User: How does a nanobody grip a site where greasy helical side chains lie beside charged groups and exposed loop backbone? The target is an MGMT family protein from the DPANN group.

Target sequence: MAFNEKIWELCKKIPRGRVMTYKLLAEAAGTKAYRAVGNAMNKNPNGLLVCGYGKDMVPCHRVVDSSGHLRGFAHGLNAKARLLRMEGIGIKEDRVVNFKMVTYRFTRKLRKK

Starting nanobody: QVQLVESGGGLVQAGGSLRLSCAASGFTSSPDIYAWYRQAPGKQRELVAAIIGDDITHYADFVKGRFTISRGNAKNTVYLQMNSLSVEDTAVYYCATIVLLPNPPWEDYWGQGTQVTVSS

In silico complex, binder last:
């Protein structure tokens, strides 16, 4: 599986109402290439606005930096914030409210080669 | 029951304009996200434009400023103003909602589509 596809498959598993960090996503993929994960998010072909909710949707809007800052989004930070708020996640000044409470982590049973 | 009904399609010469309308009914709460998609014969369905609330818009790259999505909040209606049409815009155009909580996250609602045909 190519690197971007691996990252997208992991990103699909982030539940609605939760966020993950670029760092956590990279660690789940077995890499420390955090900027490459960010690039994969920017190249996401199946974002929520493109394909709606469903099994093929890659929720790149749910990926934020390690401080809870939104950082970037293909459709702009206002759209990212609005999508996260619709999913029940508080956003203030481009940062996730209650960041630690809403941060998602994979279990070891879900990480397979 | 939930229903999305598109209208405003038809035959138009290249360079012309059409305005598509989508009337939404039967929702227990107003959808936050509306989108227009299109599908030409033998091609995959592709996003044309989306609107979040009444002010945050997104357009596919091929739109190149020619189309405008807008929403009439009081009427549960969304519009797509299509200008400078070319033959490549010929397709069936679908209105869709992206489902609000607490609906199952995999349910999108789609209209039956309206044909747009652009002649050279």
């Amino acid at each position: 599986m190519a690197f971007n596809e691996k990252i997208w498959e992991l990103c699909k598993k982030i539940p609605r109402g939760r966020v993950m960090t670029y760092k956590l996503l990279a660690e789940a993929a077995g890499t420390k290439a955090y900027r490459a994960v960010g690039n994969a998010m920017n190249k996401n072909p199946n974002g929520l606005l493109v394909c709606g909710y469903g099994k093929d949707m890659v929720p790149c809007h749910r990926v934020v930096d390690s401080s809870g800052h939104l950082r970037g989004f293909a459709h702009g930070l206002n759209a990212k914030a609005r999508l996260l708020r619709m999913e029940g996640i508080g956003i203030k000044e481009d940062r996730v409210v209650n960041f630690k409470m809403v941060t998602y982590r994979f279990t070891r049973k879900l990480r397979k080669k | 029951q939930v229903q999305l009904v598109e209208s405003g399609g038809g035959l138009v010469q290249a360079g012309g304009s059409l305005r598509l309308s989508c009337a939404a009914s039967g929702f227990t709460s107003s959808p936050d996200i509306y989108a227009w998609y299109r599908q030409a014969p033998g091609k995959q369905r592709e996003l044309v434009a989306a609107i979040i609330g009444d002010d945050i818009t997104h357009y596919a790259d091929f739109v190149k400023g020619r189309f405008t999505i807008s929403r009439g909040n009081a009427k549960n209606t969304v519009y797509l103003q299509m200008n400078s049409l070319s033959v490549e815009d010929t397709a069936v155009y679908y209105c869709a909602t992206i489902v609000l909580l607490p609906n199952p996250p995999w349910e999108d609602y789609w209209g039956q589509g309206t044909q747009v045909t652009v002649s050279s």

Expert: It has to cover nonpolar surface while finding partners for the polar groups it takes out of water. Here the target's Leu48, Leu49, Leu83 and Met86 share the site with Arg16, Arg82 and Glu87. All structures and binding effects are predicted, not measured, and may be mistaken.

Each candidate is made from the best design so far, called the template, and compared with it. Numbering runs sequentially along each chain and follows no antibody scheme.

User: In the binder's CDR2 loop, Ile52 rests against target Leu49, Arg82 and Leu83, while His58 touches Leu49 and hydrogen-bonds to His75. What happens to predicted affinity with Ile52 to Leu and His58 to Tyr?

Expert: Predicted affinity rises sharply, and this candidate becomes the template. Leu52 meets target Ala79, Arg82 and Leu83, and Tyr58 lies against His75 without the hydrogen bond. In the binder's framework, Leu47 gains contact with target Leu49, while Tyr37 loses its bond to the Val50 backbone. Better shape matching may explain the gain, though neither change can be credited alone.

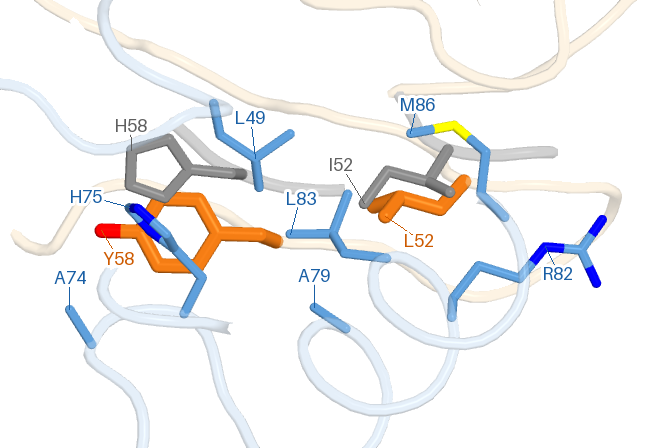
Ile52 to Leu and His58 to Tyr, with old side chains gray, new ones orange and target residues, including Leu49, His75, Ala79 and Arg82, blue. The close-ups each come from a single predicted structure, whose polar contacts are dashed; only those that persist from model to model count as bonds in the text.

User: In CDR3, Ile98 touches target Leu48 and Tyr53, and the backbone of Leu101 hydrogen-bonds to target Arg16. Do Ile98 to Val and Leu101 to Glu disrupt association?

Expert: Yes, association is predicted to suffer badly. No reliable bound structure emerges, so contacts cannot explain why.

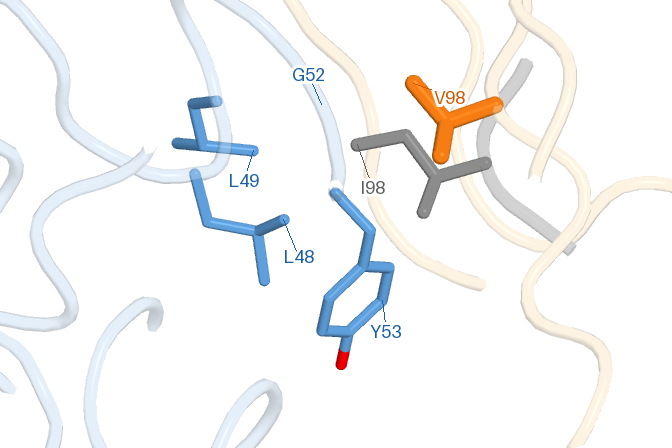
Ile98 to Val beside target Leu48, Leu49, Gly52 and Tyr53.

User: Asp32 in CDR1 forms a salt bridge with target Arg82, and Tyr58 leans on target His75. Do Asp32 to Asn and Tyr58 to Asn impair binding?

Expert: Yes, modelled binding is severely impaired, and the binder's placement is uncertain. Losing a charge and an aromatic face together plausibly undermines both contacts.

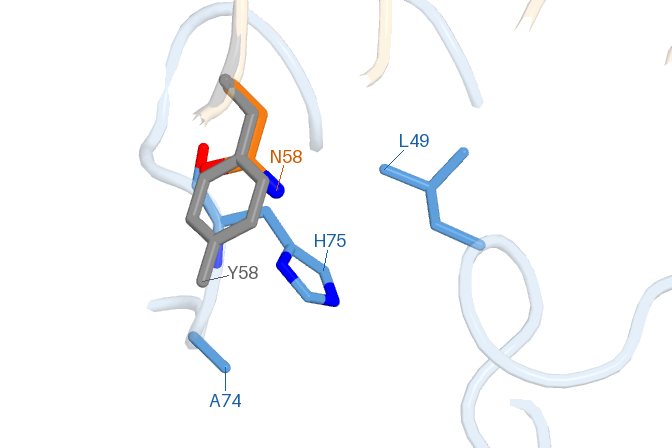
Tyr58 to Asn, laid onto the template's pose, near target Leu49, Ala74 and His75.

User: Ile98 contacts target Leu48 and Tyr53, while Asp108 in CDR3 grazes Cys51, Gly52 and Tyr53. Is a candidate with Ile98 to Thr and Asp108 to Thr tighter or looser?

Expert: Neither; computed affinity roughly matches the template, which stays. Thr98 keeps target Tyr53 but loses Leu48, and Thr108 settles against Gly52. The effects may be small, or may cancel.

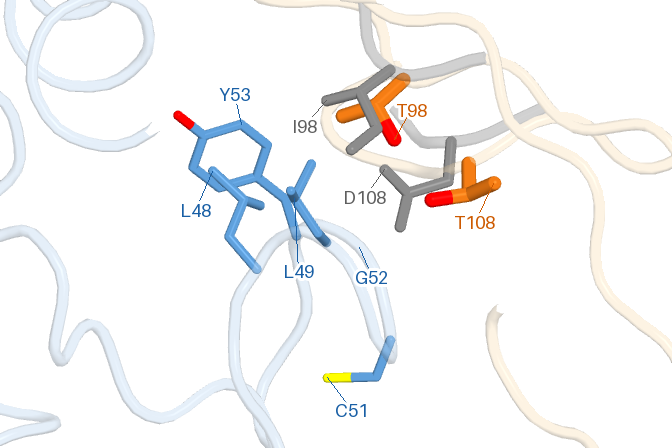
Ile98 to Thr and Asp108 to Thr near target Leu48, Gly52 and Tyr53.

User: Ile56 in CDR2 covers target Asn78, Ala79 and Arg82, and Trp106 in CDR3 lies against Arg16 and Tyr53. Do Ile56 to Thr and Trp106 to Val weaken or strengthen association?

Expert: They are predicted to weaken it greatly, leaving no dependable model of the complex. Both remove nonpolar surface, which probably costs packing in both loops.

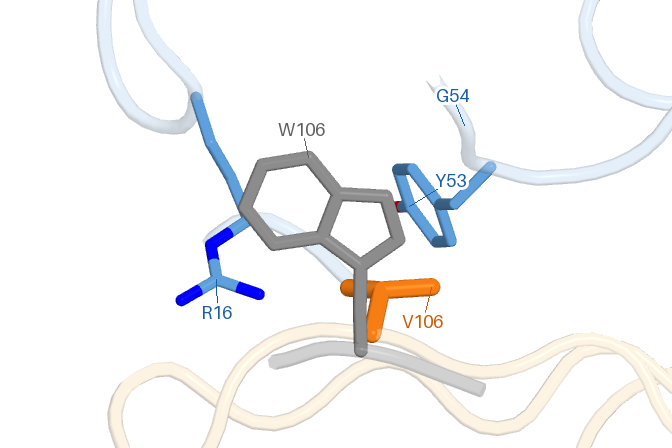
Trp106 to Val, laid onto the template's pose, with target Arg16, Tyr53 and Gly54.

User: The binder's Gly53 in CDR2 just brushes target Arg82, as Asn103 in CDR3 does target Arg16. Would Gly53 to Gln and Asn103 to Tyr make binding worse or better?

Expert: Much worse, by prediction, with no well-defined docking position. The larger side chains may crowd the arginines or reshape the loops, but no contacts confirm this.

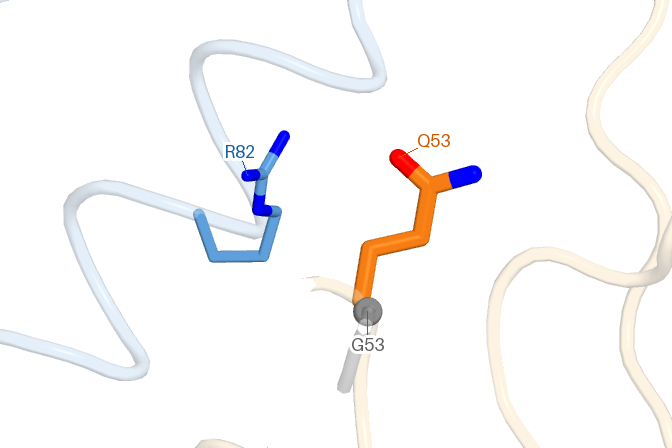
Gly53 to Gln beside target Arg82.

User: Ile98 and Trp106 both touch target Tyr53, and also reach Leu48 and Arg16, respectively. What happens to affinity with Ile98 to Val and Trp106 to Tyr?

Expert: Expected affinity falls. Both new residues keep target Tyr53, but Val98 misses Leu48 and Tyr106 misses Arg16. In this combination, the smaller side chains seem to give up packing without finding replacements.

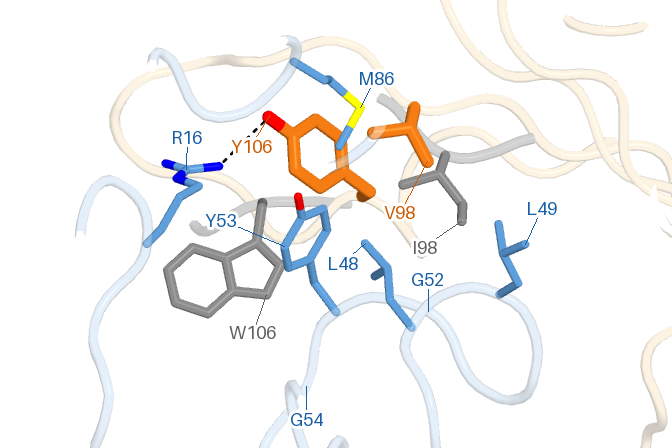
Ile98 to Val and Trp106 to Tyr near target Arg16, Leu48 and Tyr53.

User: Asp32 pairs with target Arg82, which the binder's Gly53 skims. Do Asp32 to Glu and Gly53 to Ala disrupt association?

Expert: Yes, the predicted disruption is large, and no trustworthy arrangement is found. Glutamate preserves the charge, so its extra reach, the added methyl at position 53, or both may be responsible.

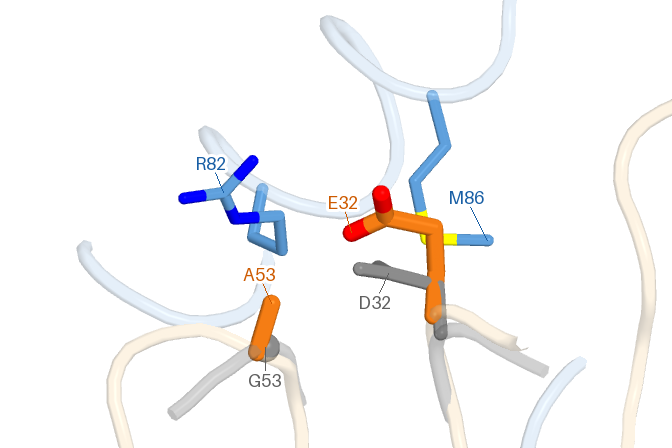
Asp32 to Glu and Gly53 to Ala with target Arg82 and Met86.

User: Target Arg82 meets both the charge of Asp32 and the side chain of Ile56, which also covers Asn78 and Ala79. Do Asp32 to Trp and Ile56 to Arg impair binding?

Expert: Yes, computed binding is far poorer, and its geometry is unresolved. Removing an acid and adding a positive charge near target Arg82 is probably unfavorable, as may be the added bulk.

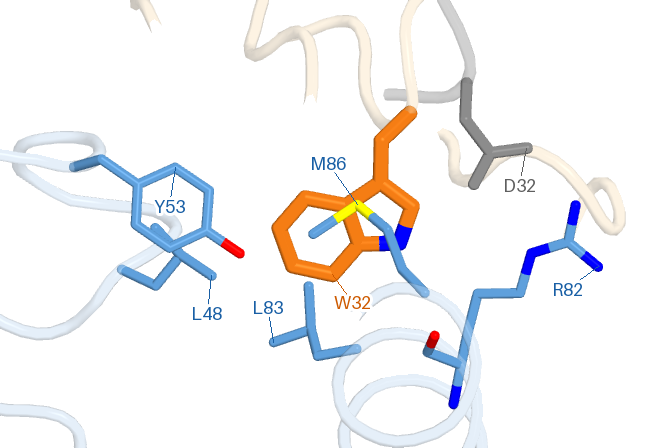
Asp32 to Trp, laid onto the template's pose, near target Arg82, Leu83 and Met86.

User: Ile56 sits on target Asn78, Ala79 and Arg82, and Ile98 on Leu48 and Tyr53. Do Ile56 to Met and Ile98 to Trp give a tighter or looser binder?

Expert: A far looser one is predicted. Met56 loses target Arg82, and Trp98 trades Leu48 for Leu49 and Gly52. Target Tyr53 also exchanges the binder's Leu100 for Asp108. Both replacements are hydrophobic, which suggests that shape matters as well as greasiness.

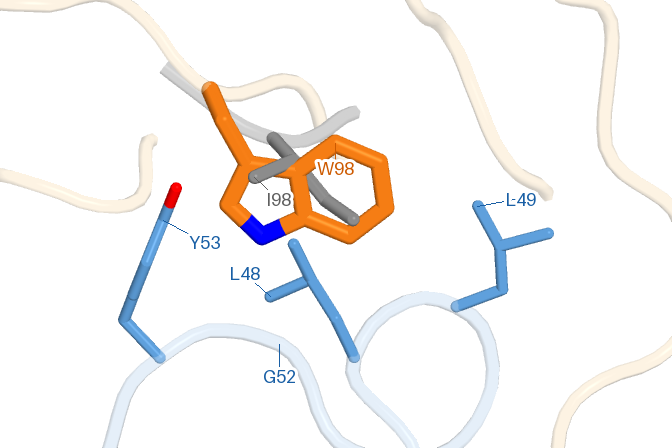
Ile98 to Trp among target Leu48, Leu49, Gly52 and Tyr53.

User: Leu100 in CDR3 contacts target Arg16 and Tyr53, while Asp32 bridges to target Arg82. Do Asp32 to Tyr and Leu100 to Tyr weaken or strengthen association?

Expert: Modelled association weakens markedly, and the binder cannot be placed with confidence. Tyrosine cannot replace the salt bridge, and the two rings may be hard to accommodate.

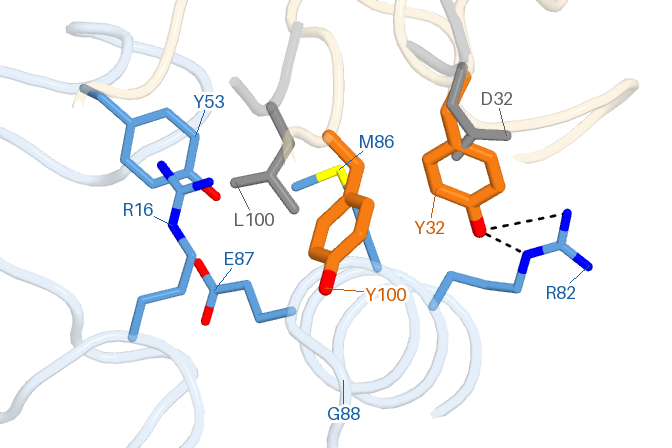
Leu100 to Tyr and Asp32 to Tyr near target Arg16, Tyr53, Arg82 and Met86.

User: With Asp32 paired to target Arg82 and Tyr58 against target His75, would Asp32 to Leu and Tyr58 to Leu make binding worse or better?

Expert: Worse, in the prediction. Leu58 keeps target His75, but Leu32 only grazes Met86, and binder Ile56 loses Ala79. Target Arg82 instead forms a salt bridge with binder Asp55 and a hydrogen bond with the Leu52 backbone, which may partly offset the missing acid.

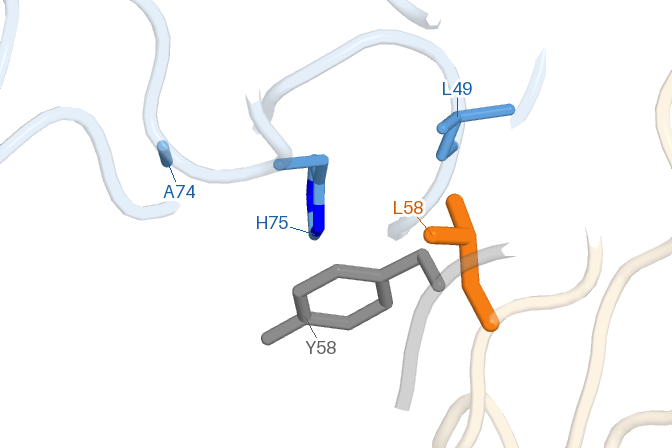
Tyr58 to Leu beside target Leu49, Ala74 and His75.

User: Ile98 meets target Leu48 and Tyr53, and Asp108 lightly touches the target from Cys51 to Tyr53. What happens to affinity with Ile98 to Val and Asp108 to Thr?

Expert: Predicted affinity holds about steady, so the template is kept. Thr108 touches target Gly52 and hydrogen-bonds to the Tyr53 backbone, while Val98 loses Leu48 and binder Leu100 loses Tyr53. The new bond may balance the lost packing.

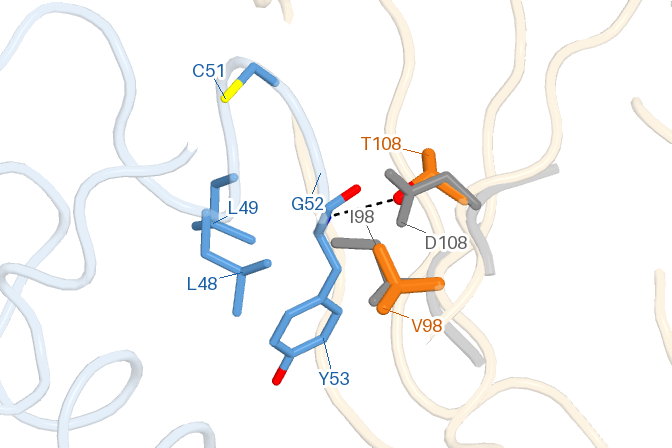
Ile98 to Val and Asp108 to Thr with target Leu48, Gly52 and Tyr53.

User: Ile56 lies along target Asn78, Ala79 and Arg82, with Tyr58 on target His75. Do Ile56 to Leu and Tyr58 to Arg disrupt association?

Expert: Yes, severely according to the prediction, which offers no convincing complex. Leucine branches differently and arginine replaces a ring with a flexible charge, so either could spoil the fit of CDR2.

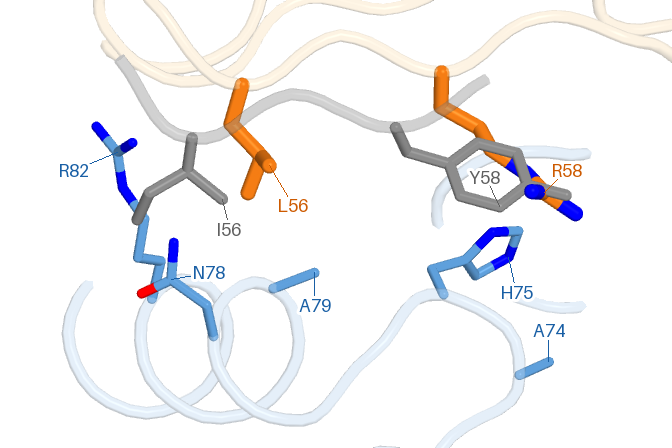
Ile56 to Leu and Tyr58 to Arg near target His75, Asn78, Ala79 and Arg82.

User: Trp106 rests on target Arg16 and Tyr53, while Asp108 scarcely reaches Cys51, Gly52 and Tyr53. Do Trp106 to Tyr and Asp108 to Thr impair binding?

Expert: No, predicted binding improves greatly, making this the new template. Tyr106 contacts target Leu48, Tyr53 and Glu87, hydrogen-bonding to Glu87. Thr108 touches target Gly52 and bonds to the Tyr53 backbone. Binder Pro105 gains target Arg16 and Tyr53, while Ile98 and Leu100 release Tyr53.

Neither change brings a gain when paired with Val98. They may cooperate to reseat CDR3, or they may need Ile98.

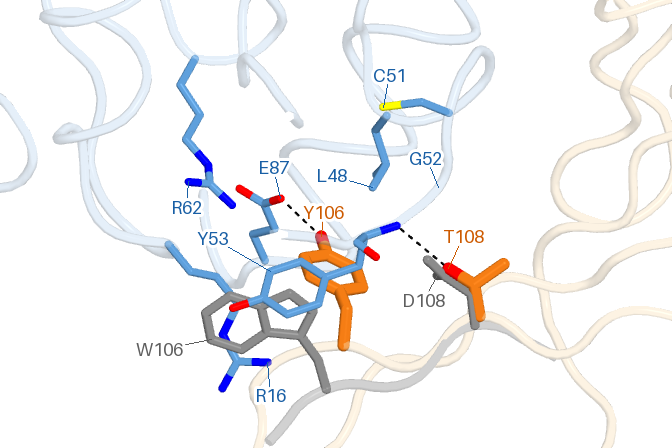
Trp106 to Tyr and Asp108 to Thr with target Leu48, Gly52, Tyr53 and Glu87.

User: Ile33 in CDR1 touches target Leu49 and Met86, and the Leu101 backbone bonds to target Arg16. Is a candidate with Ile33 to Trp and Leu101 to Arg tighter or looser?

Expert: Much looser, as modelled, and the binder shifts. Trp33 lands on target Cys51 and Gly52, Arg101 has no stable partner, and binder Tyr37 loses Leu49 and Val50. The large ring may displace the binder, and Arg101 may repel target Arg16.

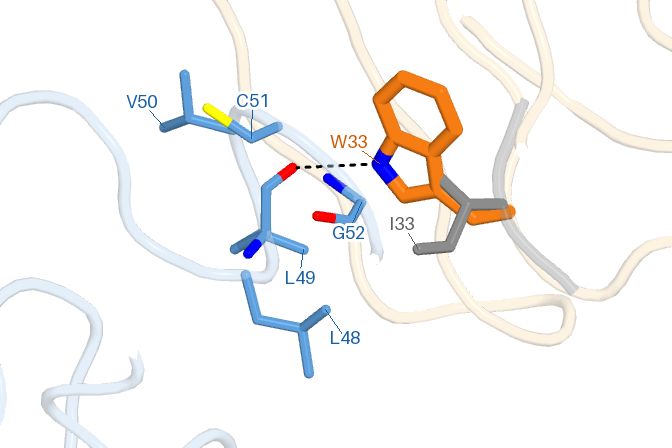
Ile33 to Trp, with the old binder laid onto the new pose, near target Leu49, Cys51 and Gly52.

User: Asp32 now touches target Met86 as well as bridging to Arg82, which binder Gly53 brushes. Do Asp32 to Gly and Gly53 to Tyr weaken or strengthen association?

Expert: They weaken computed association considerably. Gly32 makes no lasting contact, while Tyr53 covers target Arg82 and Met86. Binder Asp54 picks up a salt bridge to Arg82, but Leu52 loses target Leu83 and Ile56 loses Asn78. A substitute bridge apparently cannot make up for the disturbed contacts.

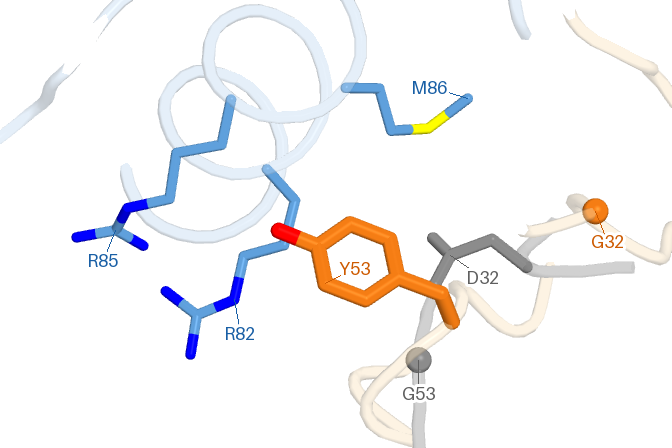
Gly53 to Tyr and Asp32 to Gly beside target Arg82, Arg85 and Met86.

User: In CDR3, Pro102 makes glancing contact with target Arg16, and Pro104 with target Tyr53. Would Pro102 to Ala and Pro104 to Gly make binding worse or better?

Expert: Better, by prediction, and both changes enter the template. The backbones of Ala102 and Gly104 hydrogen-bond to target Arg16, which binder Pro105 gives up. Binder Leu100 gains target Glu87, and Ile98 loses Gly52. Removing the rigid proline rings probably lets the loop turn its carbonyls toward the arginine.

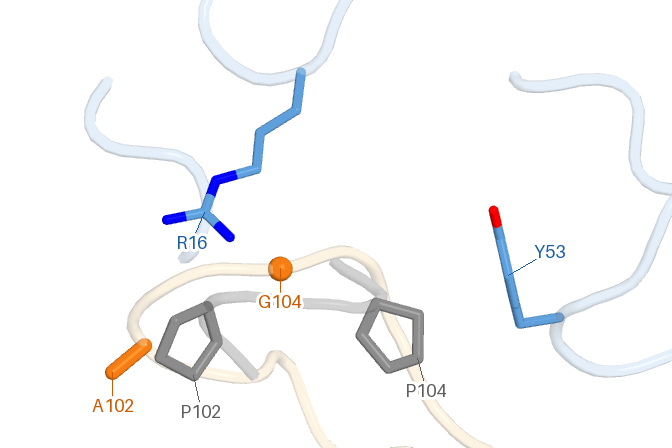
Pro102 to Ala and Pro104 to Gly with target Arg16 and Tyr53.

User: Ile56 covers target Asn78, Ala79 and Arg82, while Tyr106 touches Leu48 and Tyr53 and bonds to Glu87. What happens to affinity with Ile56 to Ser and Tyr106 to Trp?

Expert: Expected affinity drops steeply. Trp106 keeps the tyrosine's partners and adds target Leu83 and Met86, but Ser56 has no consistent contact. Binder Leu52 loses Leu83, and Ala102 loses its bond to target Arg16. Lost packing at position 56, crowding by tryptophan, or both may be the cause.

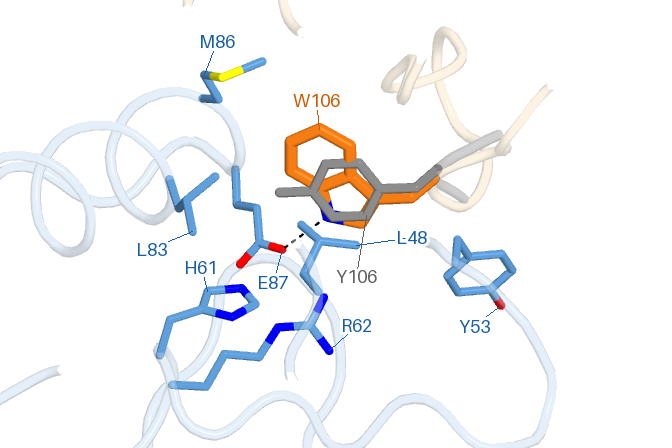
Tyr106 to Trp among target Leu48, Tyr53, Leu83, Met86 and Glu87.

User: Which design comes out best overall?

Expert: The template carrying Leu52, Tyr58, Ala102, Gly104, Tyr106 and Thr108. It is predicted to bind far better than the start, with a confidently modelled interface.

Its sequence: QVQLVESGGGLVQAGGSLRLSCAASGFTSSPDIYAWYRQAPGKQRELVAAILGDDITYYADFVKGRFTISRGNAKNTVYLQMNSLSVEDTAVYYCATIVLLANGPYETYWGQGTQVTVSS

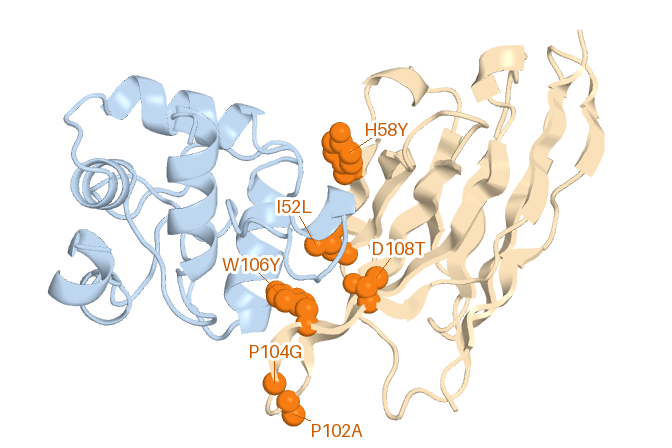
The whole final complex, with the target pale blue, the binder pale orange and side chains that differ from the start as orange spheres.

User: What does this target want from a binder?

Expert: Along the helix bearing target Arg82, the predictions favor a short acid, Asp32, and well-fitted aliphatic residues, Ile33, Leu52 and Ile56, with Tyr58 against nearby His75. The binder's Tyr37, Leu47 and Ile98 cover the nonpolar patch from target Leu48 to Val50. In CDR3, they favor Tyr106 and Thr108 together, hydrogen-bonding to target Glu87 and the Tyr53 backbone, plus small residues at 102 and 104 whose backbone can engage target Arg16.

They argue against replacing the binder's Asp32, Gly53 or Ile56, adding large rings at 33, 98 or 100, and putting charge at 58 or 101. Every candidate carries two changes, so these preferences for individual positions remain inferences.